# Fitting an antibody Fv to a FeoA-like domain

The target is a bacterial ferrous iron transporter FeoA-like domain-containing protein, possibly just one domain of it. Its binding site combines two helical stretches with neighboring strands and loops.

Target sequence: MKLNELGKGETAMIDAFHLPFEIERRLLALGMTPGTTVDVVDRKGKGVMIVTVRGTRFAMGYNLTRNVDVTREVYHG

Starting Fv: VH: EVQLVQSGGGLVKPGGSLRLSCAASGITFSGYSASWVRQAPGKGLEWVSVIYFIGSPKYADSVKGRFTISRDNSKNTLYLQMNSLRAEDTAVYYCARGPEGLFGILVFDYWGQGTLVTVSS VL: DIQMTQSPSSLSASVGDRVTITCRASQSIYYDLNWYQQKPGKAPKLLIYAAYILQSGVPSRFSGSGSETEFTLTISSLHPDDFATYYCQQSDFLTPWTFGQGTKVEIK

The predicted pose of the binder on its target:
């Protein structure tokens, strides 16, 4: 599933990026790597998602978040 | 108080060079992307160049190979080196910066006052 | 490159009027569109980003709508301070970032 499909309060692991190399490098340098957990803190309108990665908050645009593959975390009931 | 204070414009002959400066106070360029945007007299806005926190600078096709964007984080200052200037480069040049931590959307929420560059024989 | 076309190029309106300005993109830009206001001799001022989000300090009479290729800036009740030129800007993460040609709002 894509990062932008997550709702407020959801947690997922980053699987892959489908972004131009230079954009991916900037995200990787900020600690957004495959295998890293992302927590959705909030959403602003339809076009901005606020997340936490490694304890740091980021605001991300829609076209960016639609190109990041994630796996929603599953917990035991 | 946030200010982007520009300097370095003026009149120059075709083929000449100028360096524009944009000094920030109340906000920083370090850790952000920053851009130059120009406006020819009586015309609309045109993006010119961006420097990222991380990554290679980018340029509009009309200025590639002639203009170089740079910054000096110790002076909190953005620069545009303009070489091989042409009449069509005549414009007011604005420096601009977006908010911290916003990725994948280029937003210009802080602007300098503008610096006029006139390229004339 | 993504081309942005604004409509109308200019309009005349009275204080209190509802004003709408349209911006069309040559391909889908999803929600990645900003609106700016510019007065003569001044730098542009950000009004709206991500199609819908009102910038801090901007009056609530300004609103944005649309997605994909067609976007609208609305001023619900025009004020004397709103006579200016308005620009849309596509803000995808890839360069170049392009502006519409502008819409001048003049007093009738």

H: and L: mark the binder's heavy and light chains, each numbered sequentially; unprefixed residues are the target's. All structures and outcomes come from computer prediction, not from an assay. Each candidate is compared with the parent sequence, the best design so far, which stays unchanged unless stated.

## The light-chain edge and the target's strands

Do L:Tyr31 to Leu, L:Asp32 to Val and L:Asp92 to Ser together leave affinity intact? No, predicted affinity drops sharply. In the parent, L:Tyr31 rests against Lys46, Gly47 and Tyr62, L:Asp32 grazes Tyr62 and Asn63, and L:Asp92 hydrogen-bonds to Asn63. The candidate has no reliable pose, and the blame cannot be divided.

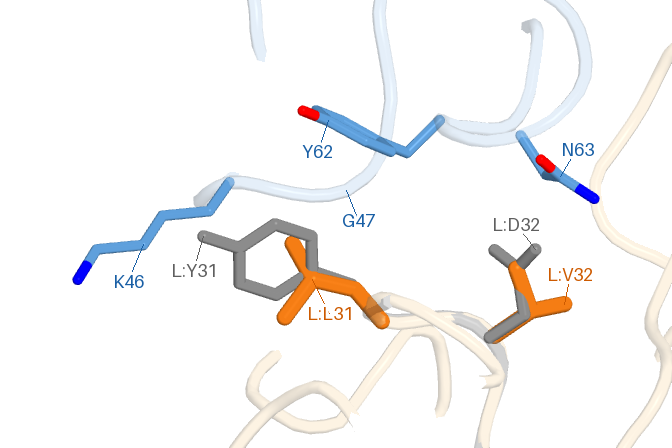
L:Tyr31 to Leu and L:Asp32 to Val, overlaid on the parent's pose near Lys46, Gly47, Tyr62 and Asn63, with old side chains gray, new ones orange and target residues blue. Here and below, any dashes link polar atoms that lie close in one sampled model; the discussion ignores those that don't recur across predictions.

The L:Asp32 to Thr candidate and the parent bind about equally: true or false? False; it is predicted to bind far worse, and cannot be placed with confidence. This CDR-L1 aspartate's slight contacts hardly explain that, though its charge or shape may support the loop.

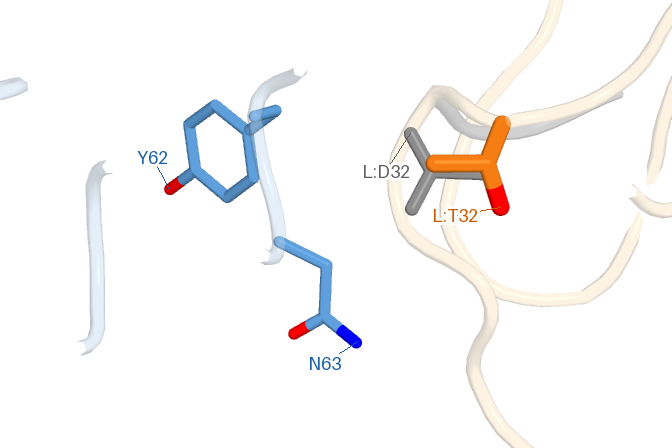
L:Asp32 to Thr, overlaid on the parent's pose beside Tyr62 and Asn63.

Suppose L:Tyr49 were changed to Arg: would the Fv become a poorer binder? Yes, a much poorer one in the prediction, with no dependable pose. This framework tyrosine only brushes Lys44 and Val48, so any importance may lie in bracing nearby loops.

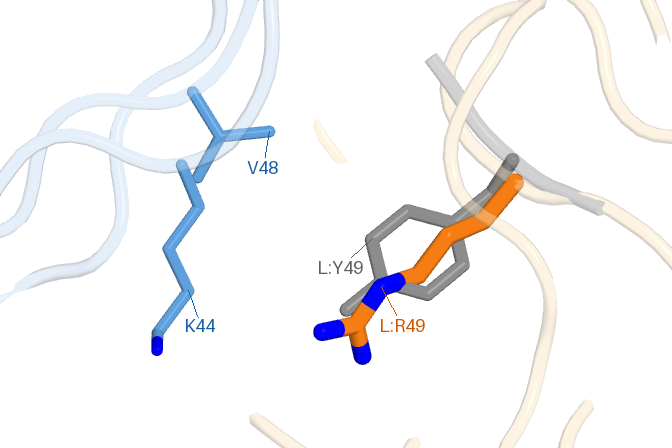
L:Tyr49 to Arg near Lys44 and Val48.

Does the candidate with H:Gly101 to Tyr and L:Tyr30 to Val outperform the parent? No, predicted binding is on par, and the parent stays. H:Tyr101 leans on Gly61, replacing the glycine's backbone hydrogen bond to Ala59, and H:Phe103 loses its backbone bonds to that strand. L:Val30 still meets Tyr62 and Asn63 but gives up Arg66. New packing may offset these losses.

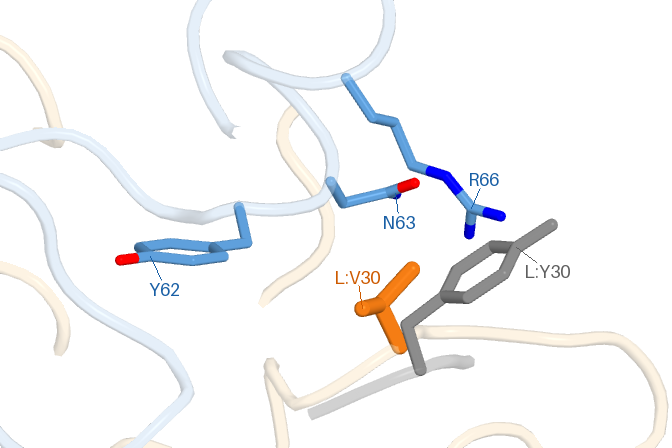
L:Tyr30 to Val beside Tyr62, Asn63 and Arg66.

Does L:Ile53 to Arg damage binding? It does; predicted binding suffers badly, and the pose becomes uncertain. The CDR-L2 isoleucine lies against Lys44 and Val48, a surface that probably suits a compact hydrophobic side chain better than a long, charged one.

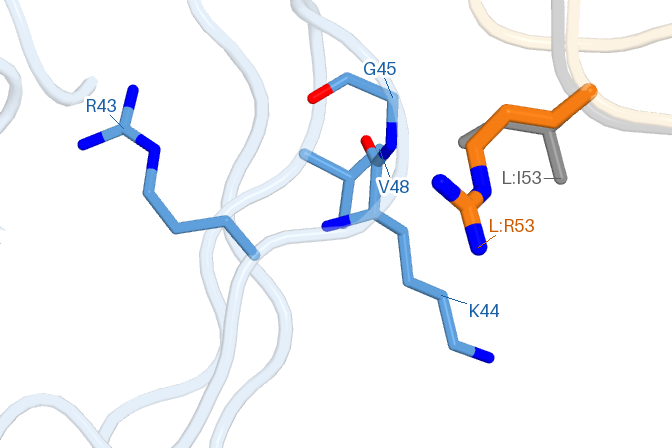
L:Ile53 to Arg, overlaid on the parent's pose near Arg43, Lys44, Gly45 and Val48.

## CDR-H3, CDR-L3 and their surroundings

How do H:Leu102 to Pro, H:Ile105 to Leu and L:Tyr52 to Asp change binding? They boost predicted binding, and all three carry forward. H:Pro102 leaves Ala59 to skim Arg57 and Phe58, while H:105 shifts from Gly61 to hydrophobic Val48. L:Asp52 sits lightly against Gly45 and Lys46, a plausible place for an acid.

Elsewhere, L:Asp32 gains a hydrogen bond to the Asn63 backbone, while CDR-H3 loses backbone bonds to Ala59 and Gly61. The loops appear to reseat, and no single substitution can claim the gain.

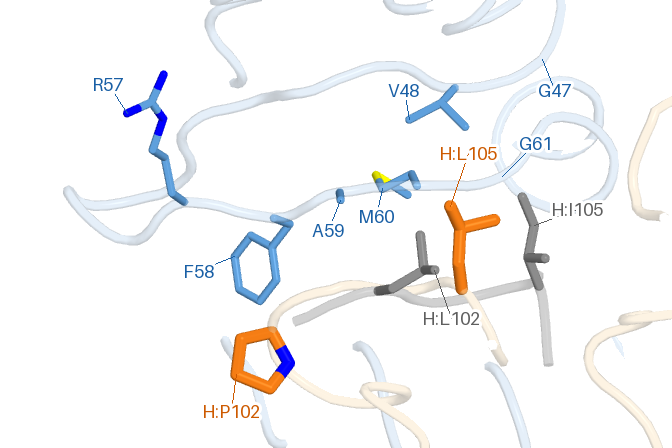
H:Ile105 to Leu and H:Leu102 to Pro beside Val48 and the strand from Arg57 to Gly61.

Is affinity preserved with L:Phe93 to Asn and L:Leu94 to Arg? No, computed affinity falls steeply. L:Phe93 covers Leu19, Pro20, Ile23, Asn63 and Leu64, whereas asparagine reaches only Pro20. L:Leu94 touches Pro20 and Ile23, whereas arginine finds no lasting partner. Polar side chains seem ill suited to this largely hydrophobic patch.

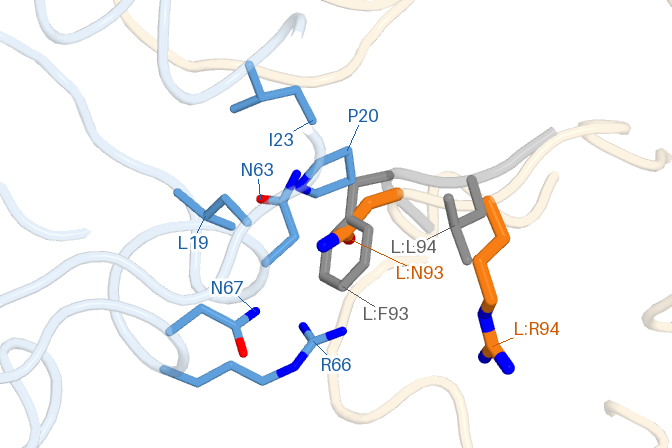
L:Phe93 to Asn and L:Leu94 to Arg near Leu19, Pro20, Ile23 and Asn63, with the parent overlaid on the new pose.

## The Arg26 helix and the Lys44 edge

With H:Tyr52 to Glu and L:Asp52 to Ala, binding stays about equal: true or false? False; it is predicted to be far weaker, with no trustworthy pose. The changes remove a ring lying against Arg26 and an acid near Lys46. Either could matter, and simply placing a glutamate near Arg26 does not appear to compensate.

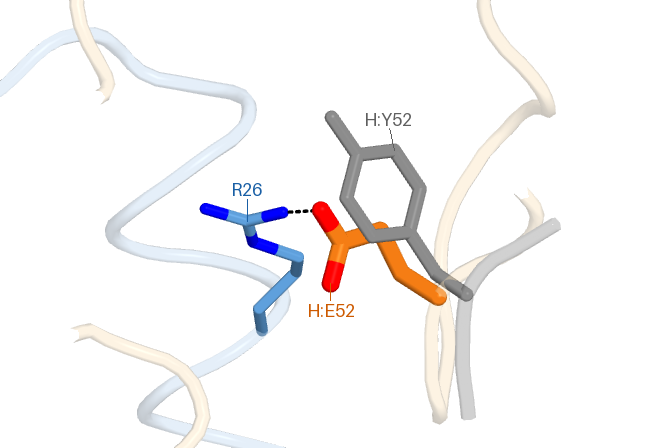
H:Tyr52 to Glu beside Arg26.

Would H:Leu106 to Tyr make a poorer binder? No, a better one by prediction, and it joins the parent sequence. This CDR-H3 leucine has no steady target contact, but tyrosine hydrogen-bonds to Arg26. Its longer reach and hydroxyl probably account for the gain.

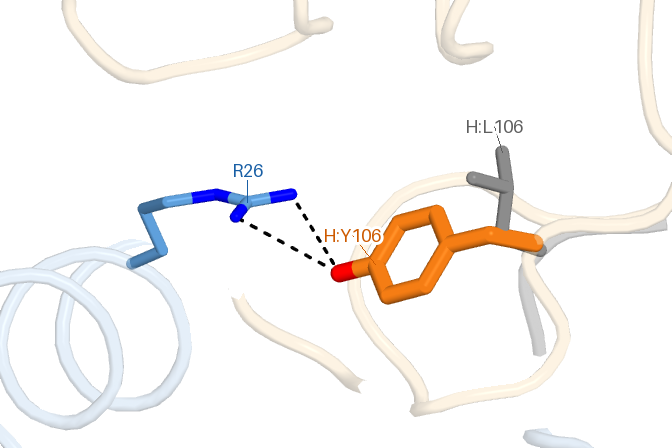
H:Leu106 to Tyr beside Arg26.

Is it correct that L:Tyr31 to His with L:Ile53 to Trp beats the parent? No, it greatly underperforms in the model and lacks a credible pose. Histidine offers less surface to Lys46, Gly47 and Tyr62, and tryptophan may crowd Lys44, Gly45 and Val48. Their effects cannot be separated.

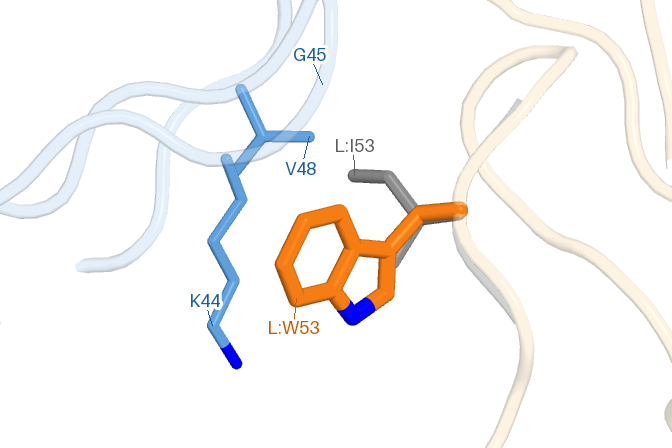
L:Ile53 to Trp, overlaid on the parent's pose near Lys44, Gly45 and Val48.

Does H:Ile54 to Gly harm binding? It does; the predicted loss is large. The CDR-H2 isoleucine nestles against Arg26 and Ala29, and its backbone hydrogen-bonds to Arg26. Glycine keeps none of this, suggesting that the side chain also helps hold the backbone in place.

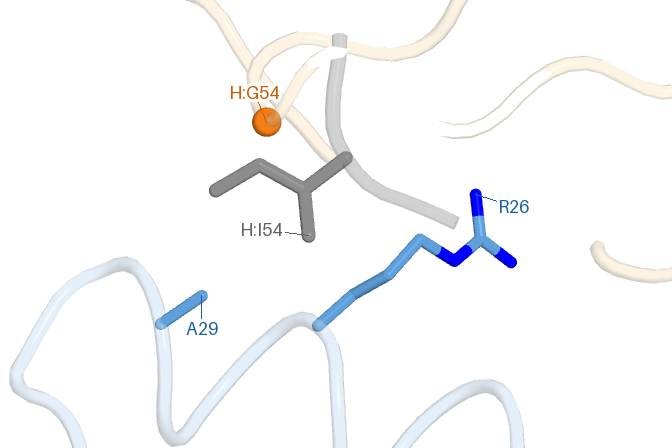
H:Ile54 to Gly near Arg26 and Ala29.

What do H:Ser33 to Asp and H:Gly98 to Asp do to binding? They strengthen it in the prediction, and both are kept. In CDR-H1, serine's faint contact with Arg26 becomes a salt bridge. H:98 has no steady target contact before or after, yet nearby H:Glu100 gains a salt bridge to Arg57, and H:Pro102 settles onto Thr56 and Phe58. Charge pairing plausibly helps, though neither substitution is tested alone.

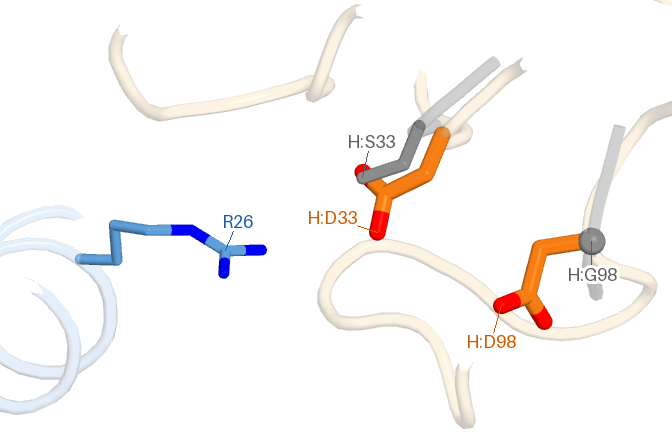
H:Ser33 to Asp and H:Gly98 to Asp, shown with Arg26.

## The strand face and its flanking helices

Does affinity survive H:Leu105 to Lys, L:Tyr49 to Phe and L:Asp92 to Asn? No, modelled affinity drops heavily. H:Leu105 spans Val48, Ala59 and Met60, while lysine retains only Val48. L:Phe49 loses the faint contact with Lys44, and L:Asn92 still hydrogen-bonds to Asn63. The H:Glu100 bridge to Arg57 also disappears. A charge on the hydrophobic strand face is one possible cause.

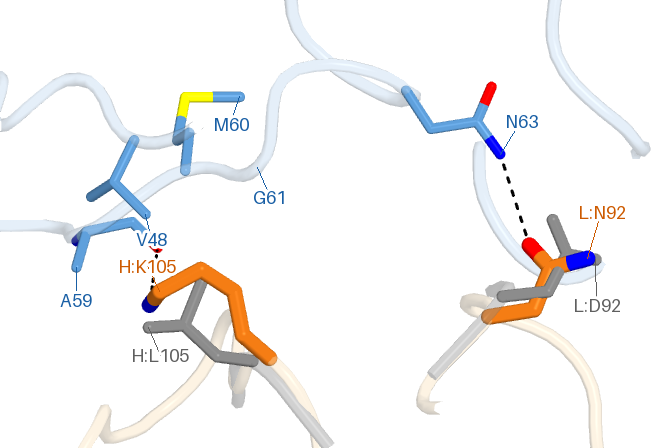
H:Leu105 to Lys and L:Asp92 to Asn near Val48, Ala59, Met60 and Asn63.

A candidate with L:Tyr30 to Glu, L:Asp32 to Glu and L:Leu94 to Tyr matches the parent: true or false? False; its predicted binding is much worse. L:Glu30 forms a salt bridge with Arg66 but loses Asn63, and L:Glu32 hydrogen-bonds to the Tyr62 backbone. L:Tyr94 keeps Pro20 but loses Glu22 and Ile23. The new polar contacts apparently cannot make up for the altered packing.

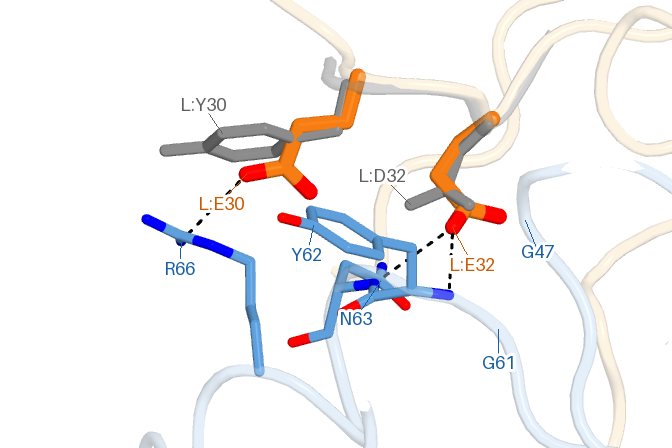
L:Tyr30 to Glu and L:Asp32 to Glu near Tyr62, Asn63 and Arg66.

Would H:Gly55 to Asp, H:Leu105 to Phe and L:Tyr49 to Glu together give a poorer binder? Yes, far poorer by prediction. H:Asp55 forms salt bridges with Arg25 and Arg26, which glycine at most grazes. However, Arg26 loses its bonds to H:Asp33 and H:Ile54, and Arg57 loses H:Glu100. H:Phe105 trades Ala59 and Met60 for Gly61, and L:Glu49 finds no stable partner. The added acid may compete for Arg26, though any of the substitutions could be responsible.

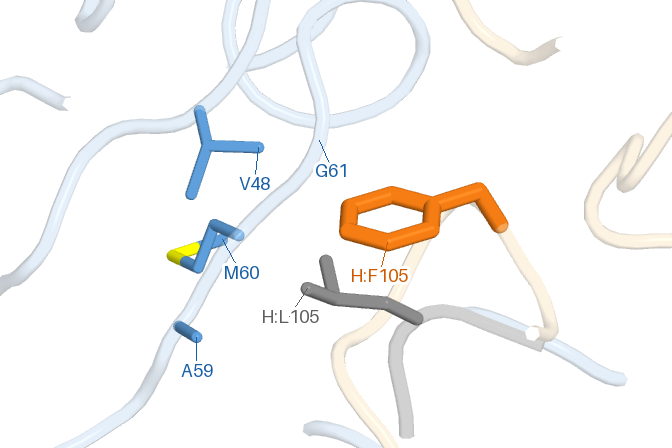
H:Leu105 to Phe beside Val48, Ala59, Met60 and Gly61.

## The whole interface

The best design carries H:Ser33 to Asp, H:Gly98 to Asp, H:Leu102 to Pro, H:Ile105 to Leu, H:Leu106 to Tyr and L:Tyr52 to Asp. It is predicted to bind far better than the starting Fv, with a confidently modelled interface.

Final Fv: VH: EVQLVQSGGGLVKPGGSLRLSCAASGITFSGYDASWVRQAPGKGLEWVSVIYFIGSPKYADSVKGRFTISRDNSKNTLYLQMNSLRAEDTAVYYCARDPEGPFGLYVFDYWGQGTLVTVSS VL: DIQMTQSPSSLSASVGDRVTITCRASQSIYYDLNWYQQKPGKAPKLLIYAADILQSGVPSRFSGSGSETEFTLTISSLHPDDFATYYCQQSDFLTPWTFGQGTKVEIK

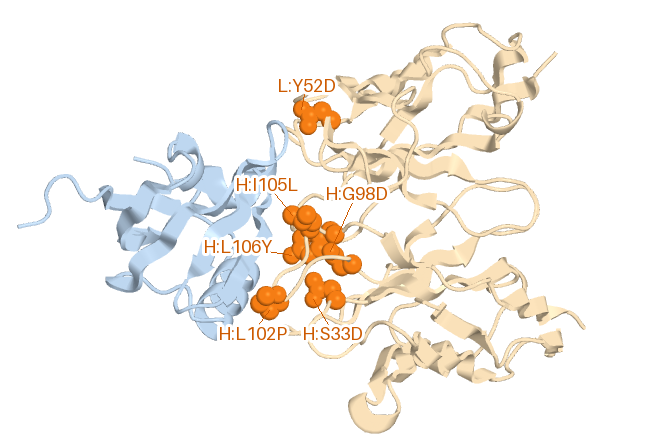
The final complex, with the target pale blue, the binder pale orange and side chains that differ from the start as orange spheres.

The predictions favor surrounding Arg26 with an acid at H:33, a hydrogen-bonding tyrosine at H:106, and packing from H:Tyr52 and H:Ile54. Further salt bridges link H:Glu100 to Arg57 and H:Lys58 to Glu22.

They also favor hydrophobic cover: H:Phe53, H:Pro102 and H:Phe103 around Leu30, H:Leu105 and compact L:Ile53 at Val48, and L:Phe93 and L:Leu94 over Pro20 and Ile23. Along the light-chain edge, the preferred design has L:Tyr31 against Tyr62, L:Asp52 bonded to the Lys46 backbone and L:Asp92 bonded to Asn63.

The predictions argue against putting charges on the hydrophobic patches, stripping the H:54 side chain, or adding salt bridges at the expense of existing contacts. They also favor leaving L:Asp32 and L:Tyr49 alone, however slight their contacts look.